# Minibinder designs against a Sphingomonas LprI-domain protein

The target was the lysozyme inhibitor LprI N-terminal domain-containing protein from Sphingomonas.

Target sequence: MCRDDGLAALDRQMASVYGSAVADADDSQRYILRQTARRFYAFRDNCGSAACIAGAYRDRISEIRDIMNGDWTPPR

Starting binder: NSSPSFLAGASARELRRMARELAAIAREAIRAGREVRLLINFLELVLQELRKLPPTDAVRAAIRAIRSLIRRLEAYERRRRRRRQ

This is the structural model for those sequences.
């Protein structure tokens, strides 16, 4: 997973965005951030390619921002 | 099925605890006067995931609890909008 320099960078970016979000979150946002994180890791761990993993990270970063902005809707 | 349920393998006890935690979060959001659309959207996701599970008594009880929370939050949301007018 983190052996690819590009994936490692995405992981660090996601971690930074997540940490900032949790610091600013109310109780609802914090709970949702934690539960959607579990879903993200489950999805990532079932990816079959680096491209799938990179996409999952980019989508997760956007998801975290949407949760904090109140624009988040569940994926289909 | 589009994806595996993130609730797969959850015990009856874990489902009941989840429902209680979400109820507490909903009560606090209402008490604090916060917007709740995000929480409602998350509860809809929880319902989607519960419906993927075998319909045991625990799963059915969790579905009823989550649906009840959604109804209460939507009623609060309607009252909140009226006060802003």
């Amino acid at each position: 997973m983190c052996r690819d320099d590009g994936l490692a960078a995405l992981d660090r970016q996601m971690a930074s965005v997540y940490g900032s979000a949790v610091a600013d979150a109310d109780d609802s946002q914090r709970y949702i951030l934690r539960q959607t994180a579990r879903r993200f890791y489950a999805f990532r761990d079932n990816c079959g390619s680096a491209a799938c993993i990179a996409g999952a990270y980019r989508d997760r970063i956007s998801e975290i921002r949407d949760i904090m902005n109140g624009d988040w809707t569940p994926p289909r | 099925n589009s994806s595996p349920s993130f609730l797969a393998g959850a015990s009856a006890r874990e489902l009941r605890r989840m429902a209680r935690e979400l109820a507490a979060i909903a009560r606090e959001a209402i008490r604090a006067g916060r917007e709740v659309r995000l929480l409602i959207n998350f509860l809809e996701l929880v319902l989607q995931e519960l419906r993927k599970l075998p319909p045991t008594d625990a799963v059915r009880a969790a579905i009823r609890a989550i649906r009840s929370l959604i109804r209460r939050l939507e009623a609060y949301e309607r009252r909140r909008r009226r006060r802003r007018q």

All structures and effects on binding were computed, not measured.

## Mutant 1

The predicted effect of binder replacements Ile25 to Leu and Glu35 to Asn was favorable. Leu25, in helix 1, kept the contacts with target Ser28 and Tyr31 and added Asp27, suggesting a better-fitting shape. Loop position 35 made no lasting contact either way. This mutant became the reference, which changed only when outranked.

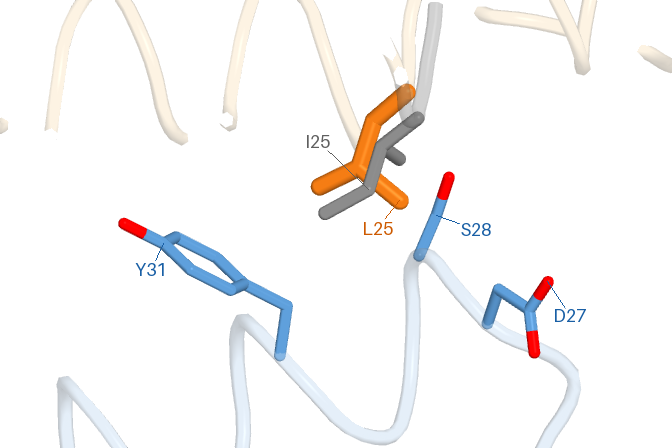
Ile25 to Leu beside target Asp27, Ser28 and Tyr31, with the old side chain gray, the new orange and target residues blue. Dashes in these pictures mark polar contacts in a single prediction; only those that persist from model to model count as bonds in the text.

## Mutant 2

Predicted affinity following Phe6 to Leu, Asn41 to Asp, Phe42 to Leu and Leu45 to Gly turned out far lower. No reliable complex emerged. In the reference, helix 2 residues 41, 42 and 45 all met target Trp72, so shrinking two and charging the third probably undermined that patch.

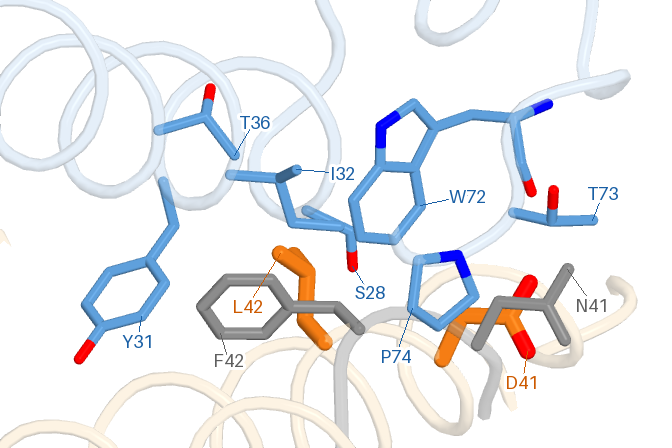
Phe42 to Leu and Asn41 to Asp, overlaid on the earlier pose near target Ile32 and Trp72.

## Mutant 3

Binding-wise, the mutant with Ser3 to Thr, Glu21 to Asp and Leu43 to Gly was predicted to be improved. Thr3, in the N-terminal loop, newly reached target Phe43, and binder Leu39 met target Ser28. Asp21 stayed against target Tyr31 without Glu21's hydrogen bond, and position 43 remained outside the interface. The added packing may have helped; this became the reference.

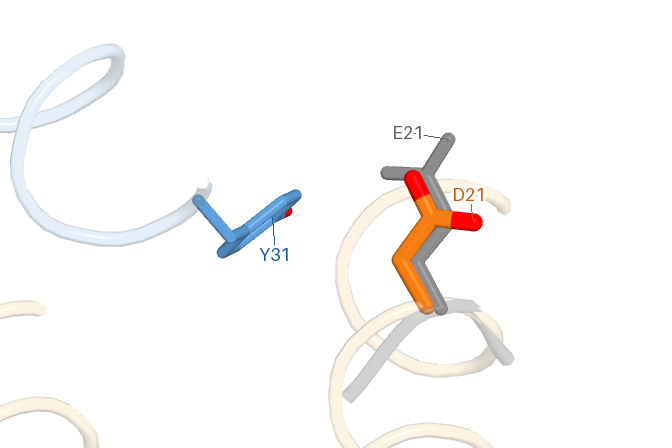
Glu21 to Asp beside target Tyr31.

## Mutant 4

With Arg20 to Glu, Leu22 to Thr, Ala26 to Val and Ala32 to Thr, the binder ranked above the reference in predicted binding. Of these helix 1 positions, only 22 touched the target, and its contact with Tyr31 faded. Any benefit was probably indirect: binder Asn35 now hydrogen-bonded to target Asp26 and rested against Ser28. All four were carried forward in the new reference.

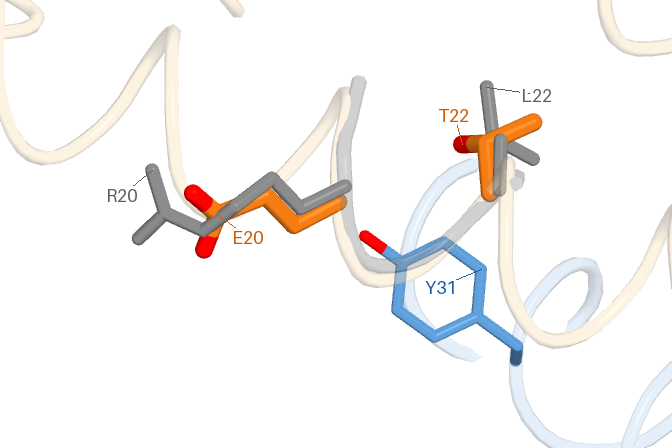
Leu22 to Thr and Arg20 to Glu, with target Tyr31.

## Mutant 5

With Leu7 to Ile, Leu25 to Tyr, Leu38 to Ile and Leu39 to Met, modelled recognition of the target was poorer than in the reference. Ile38 kept target Ile32 and Trp72 but traded Gln29 and Ile67 for Gly70, suggesting that its earlier branching fitted this largely hydrophobic patch less well. Met39 settled against target Ile32, while positions 7 and 25 kept their partners.

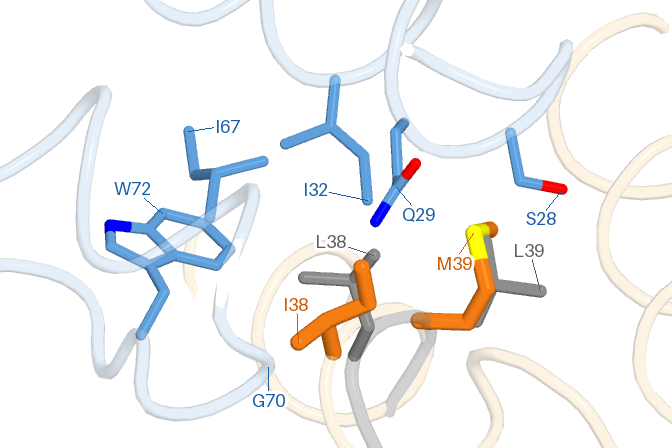
Leu38 to Ile and Leu39 to Met among target Gln29, Ile32, Ile67 and Trp72.

## Mutant 6

The computed effect of Asp21 to Ala and Leu25 to Gln was roughly neutral. Ala21 lost a hydrogen bond that Asp21 made to target Tyr31 in the reference, but binder Thr22 and the Met18 backbone supplied others. Gln25 gave up target Asp27 and hydrogen-bonded to Ser28. These exchanges may have balanced out, and neither replacement was kept.

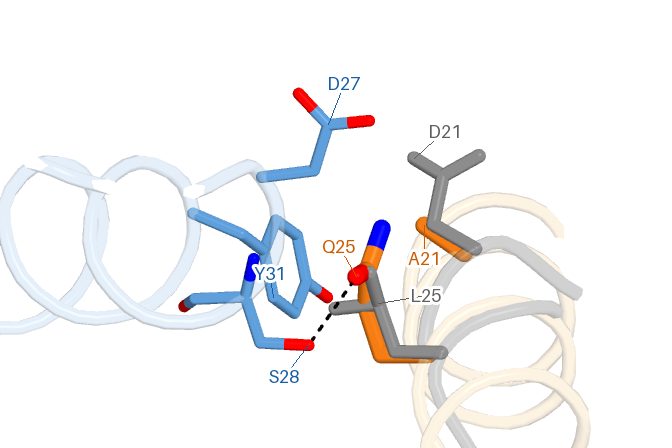
Leu25 to Gln and Asp21 to Ala beside target Asp27, Ser28 and Tyr31.

## Mutant 7

Predicted affinity following Pro4 to Asn, Phe6 to Tyr, Asn41 to Trp and Phe42 to His was far lower. The binder shifted, and its N-terminal loop lost target Arg38, Phe43 and Asn46. Trp41 lacked Asn41's hydrogen bond to the target Trp72 backbone. Where Phe42 had bridged target Tyr31, Ile32, Gln35 and Trp72, the more polar His42 retained only Ile32, a plausible source of the decline.

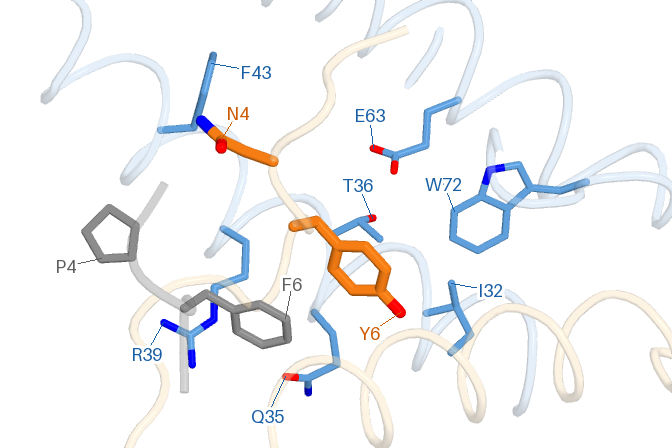
Phe6 to Tyr and Pro4 to Asn near target Gln35, Arg39 and Phe43, with the old binder overlaid on the new pose.

## Mutant 8

The mutant with Thr3 to Ser, Phe6 to Tyr, Asn35 to Gly and Glu74 to Lys was essentially unchanged in predicted binding. Tyr6 preserved the packing against target Gln35, Arg38 and Arg39 and hydrogen-bonded to Gln35, so tyrosine alone was unlikely to explain mutant 7. Ser3 only grazed target Phe43, Gly35 lost target Asp26 and Ser28, and position 74 made no contact. The reference stood.

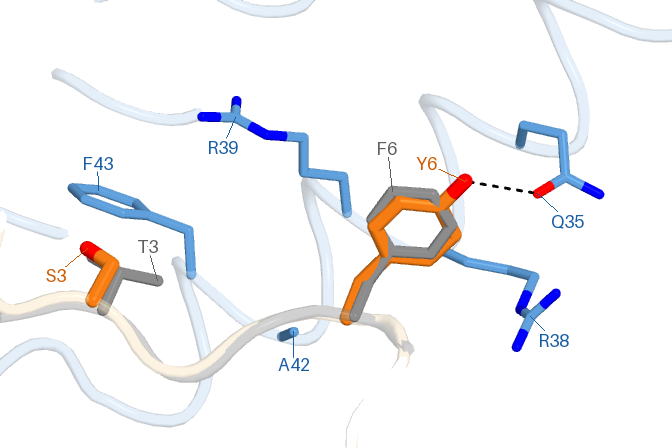
Phe6 to Tyr and Thr3 to Ser beside target Gln35, Arg38, Arg39 and Phe43.

## Mutant 9

With Leu7 to Glu, Leu45 to Lys and Gln48 to Asn, the binder was predicted to rank far below the reference. Lys45 left target Arg39 and Trp72 and hydrogen-bonded to the backbone of Pro75 and Arg76, apparently a poor substitute for leucine's nonpolar packing. The binder moved, and its N-terminal loop lost target Phe43 and Asn46. Positions 7 and 48 had been marginal contacts.

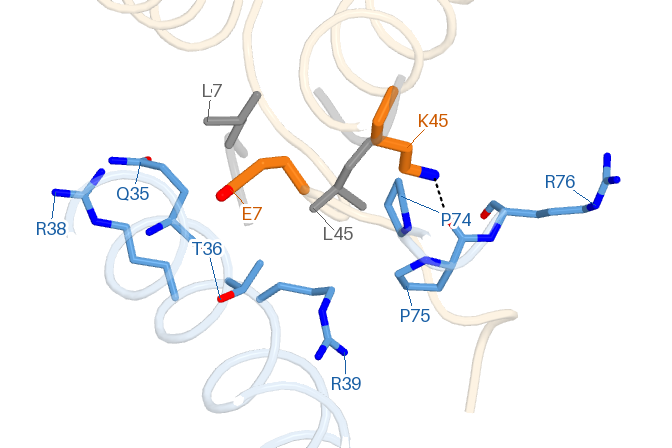
Leu45 to Lys and Leu7 to Glu near target Arg38, Arg39 and Pro74 to Arg76.

## Mutant 10

With Phe6 to Tyr, Asp21 to Tyr, Leu25 to Gln and Leu45 to Met, modelled recognition was far poorer. In an altered pose, Tyr6 moved toward target Phe40, Arg60 and Glu63, while Met45 and binder Glu49 both lost target Arg39. Tyr6 and Gln25 had each appeared in a neutral mutant, which pointed to Tyr21, Met45 or the combination.

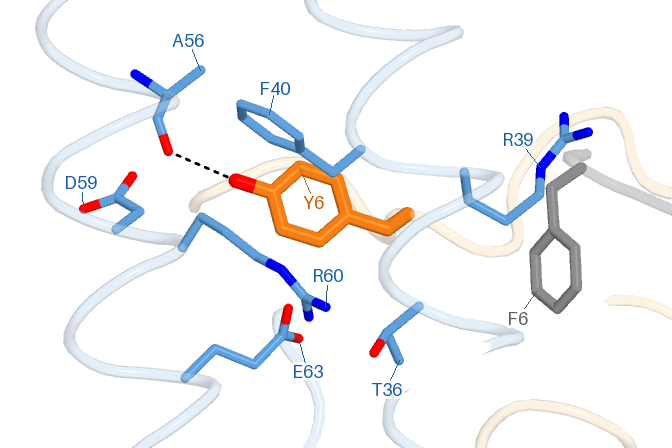
Phe6 to Tyr among target Arg39, Phe40, Arg60 and Glu63, with the old binder overlaid on the new pose.

## Mutant 11

The predicted effect of Asp21 to Leu and Thr22 to Trp was strongly detrimental. Leu21 lost both the hydrogen bond and the packing with target Tyr31, which Trp22 merely brushed. Mutant 6 had tolerated Ala21 with substitute hydrogen bonds, whereas none appeared here. Added bulk may also have hurt, but the contacts did not fully explain so large a drop.

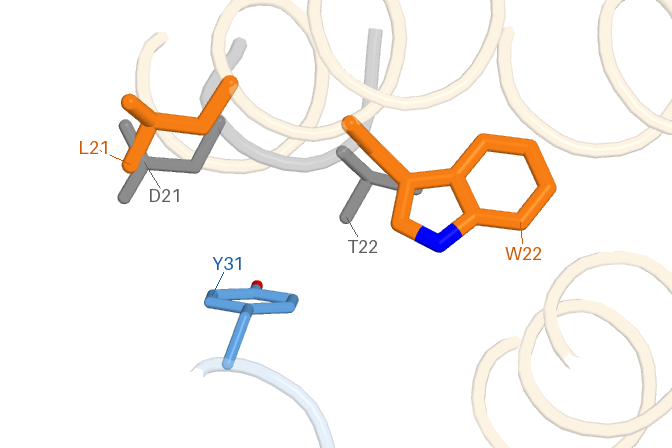
Asp21 to Leu and Thr22 to Trp beside target Tyr31.

## Mutant 12

Computed affinity following Phe6 to Leu, Thr22 to Ile and Leu45 to Ala came out lower. Ala45 held target Pro74 but seemed too short for Arg39 and Trp72, and binder Glu49 lost its salt bridge to target Arg39. Leu6 exchanged target Arg38 for Thr36. Firmer contact between Ile22 and target Tyr31 evidently did not compensate.

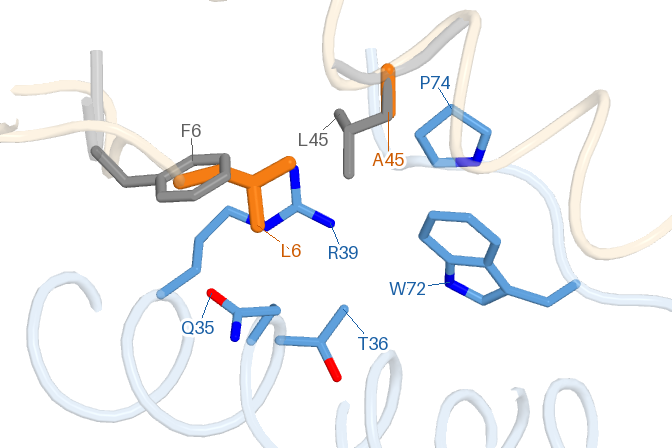
Phe6 to Leu and Leu45 to Ala near target Arg39, Trp72 and Pro74, with the old binder overlaid on the new pose.

## Mutant 13

The mutant with Phe6 to Ile, Asn41 to Phe and Phe42 to Ile was predicted to be severely impaired. It had no dependable placement on the target. Phe41 had no side-chain group to hydrogen-bond with the target Trp72 backbone, and two broad aromatic faces were gone. These positions changed together, so their shares could not be separated.

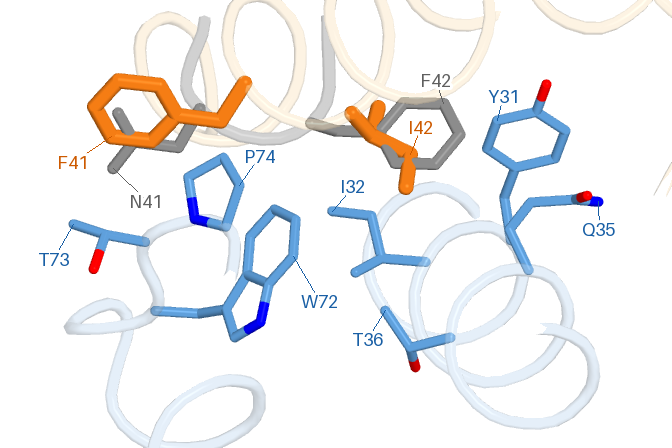
Phe42 to Ile and Asn41 to Phe near target Tyr31, Ile32, Trp72 and Pro74.

## Mutant 14

With Thr3 to Phe, Pro4 to Leu and Met18 to Ile, the binder ranked alongside the reference in predicted binding and was not adopted. Phe3 lost target Phe43, Leu4 scarcely reached target Asn46, and Ile18 remained peripheral. The contacts at the tip of the N-terminal loop therefore seemed dispensable.

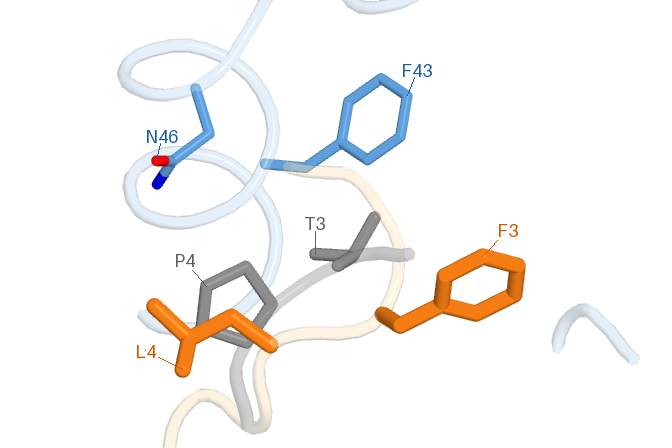
Pro4 to Leu and Thr3 to Phe near target Phe43 and Asn46.

## Mutant 15

With Met18 to Trp, Leu25 to Arg, Leu38 to Trp and Glu49 to Trp, predicted recognition was far poorer than in the reference. No trustworthy binding mode was found. Trp38 may have overfilled the space between target Gln29, Ile32, Ile67 and Trp72, and Trp49 could not form the salt bridge to target Arg39.

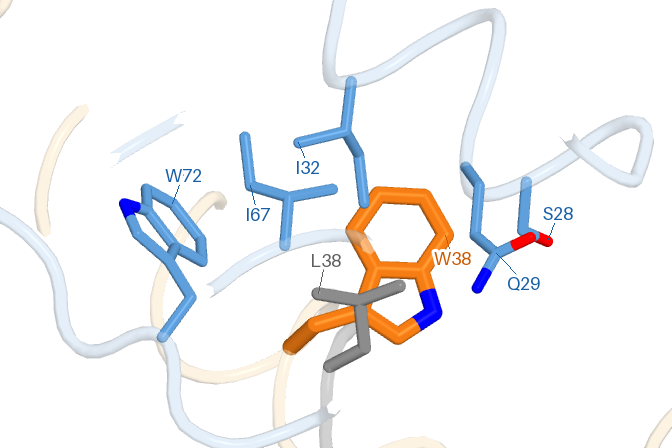
Leu38 to Trp, overlaid on the earlier pose among target Gln29, Ile32, Ile67 and Trp72.

## Mutant 16

The modelled effect of Thr3 to Val, Phe6 to Leu, Met18 to Gln and Glu49 to Ala was detrimental. Ala49 removed the salt bridge to target Arg39, which binder Leu45 also stopped touching, and Leu6 lost target Arg38. Positions 3 and 18 kept their partners, so a looser hold on the two arginines was the likelier cause.

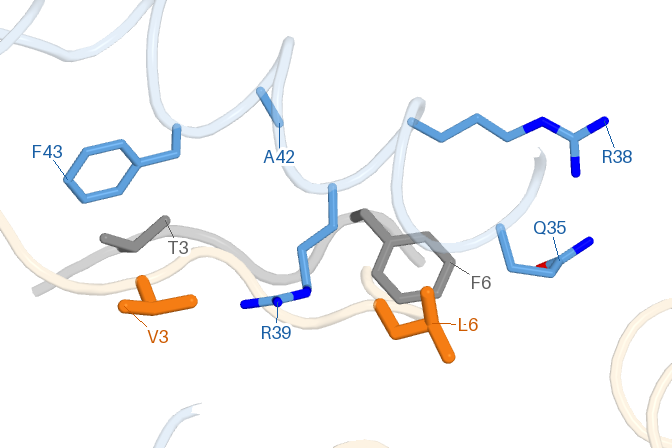
Phe6 to Leu and Thr3 to Val beside target Gln35, Arg38, Arg39 and Phe43.

## Mutant 17

Predicted affinity following Leu7 to Asp, Leu25 to Lys and Phe42 to Tyr was lower. Tyr42 kept all of Phe42's partners, though its hydroxyl may have suited the mostly nonpolar site poorly. Lys25 lost target Asp27, and the N-terminal loop lost target Gln35, Phe43 and Asn46. Similar losses had been tolerated elsewhere, leaving the cause uncertain.

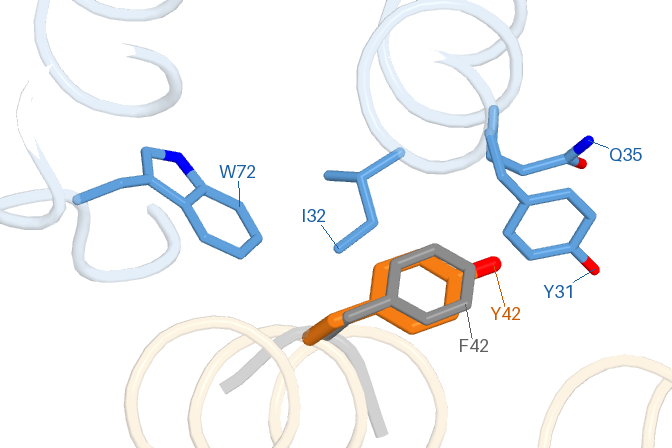
Phe42 to Tyr among target Tyr31, Ile32, Gln35 and Trp72.

## Mutant 18

Binding-wise, the mutant with Thr3 to Ser, Phe6 to Ser, Asn35 to Ser and Glu74 to Arg was predicted to be greatly impaired. Ser6 left target Gln35, Arg38 and Arg39 for Thr36 and Glu63. The binder shifted, and its Leu45 and Glu49 lost target Arg39. Mutant 8 had changed the same positions harmlessly while keeping a ring at 6, which implicated the loss of that ring.

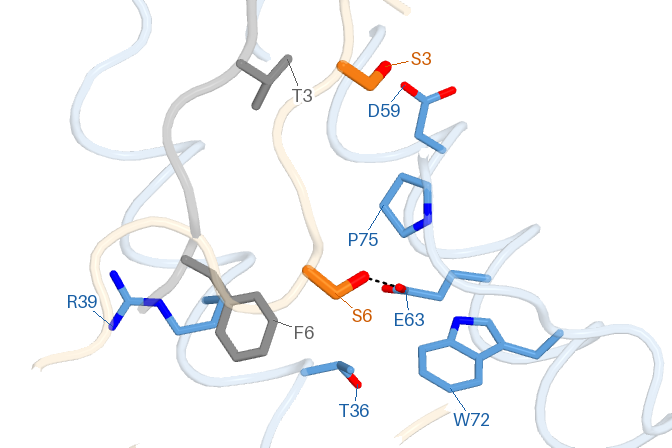
Phe6 to Ser and Thr3 to Ser near target Thr36, Asp59 and Glu63, with the old binder overlaid on the new pose.

## Mutant 19

With Asn35 to Asp, Leu38 to Glu and Gln48 to Glu, the binder ranked far below the reference in predicted binding. The complex could not be modelled with confidence. In the reference pose, Glu38 would have put a charge against hydrophobic target Ile32, Ile67 and Trp72, and Asp35 would have faced the like-charged target Asp26.

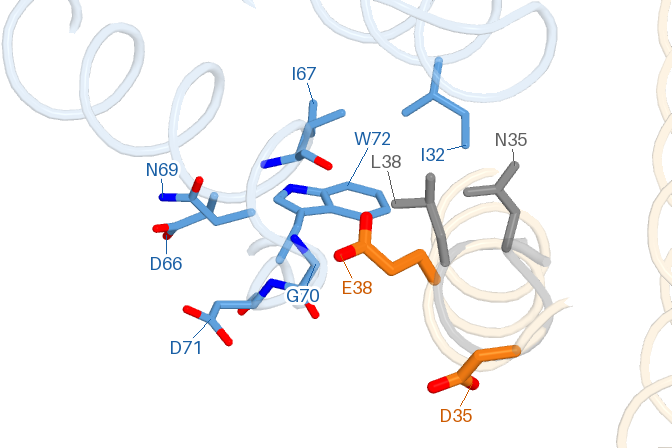
Leu38 to Glu and Asn35 to Asp, overlaid on the earlier pose near target Ile32, Ile67 and Trp72.

## The best design and what the target favored

Mutant 4, carrying the replacements of mutants 1 and 3 plus its own, was the best design. It was predicted to bind far better than the start, with a confidently modelled interface.

Final binder: NSTPSFLAGASARELRRMAEDTAALVREAIRTGRNVRLLINFGELVLQELRKLPPTDAVRAAIRAIRSLIRRLEAYERRRRRRRQ

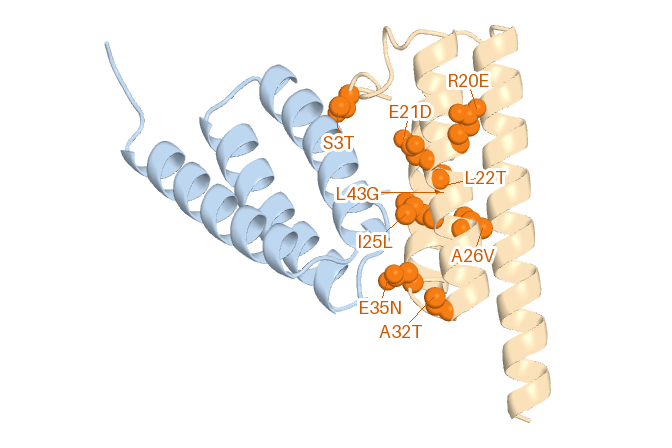
The final complex, with the target pale blue, the binder pale orange and side chains differing from the start as orange spheres.

The predictions favored a hydrophobic helix 2 face of Leu38, Phe42 and Leu45 over target Ile32, Ile67, Trp72 and Pro74, with Asn41 hydrogen-bonding to the target Trp72 backbone. Every mutant altering these four binder positions lost ground, although none changed one alone. The predictions also favored an aromatic ring at binder position 6, against target Gln35, Arg38 and Arg39, and an acidic residue at 49 to pair with target Arg39.

Around target Ser28 and Tyr31, the preference was for leucine at binder position 25, with glutamine tolerated in one setting, and small residues at 21 and 22, with a hydrogen bond to the tyrosine. Binder positions 3, 4 and 35 were more forgiving. The predictions argued against charge or extra bulk at 38, lysine or small residues at 45, bulky residues at 21 and 22, and loss of the ring at 6 or 42.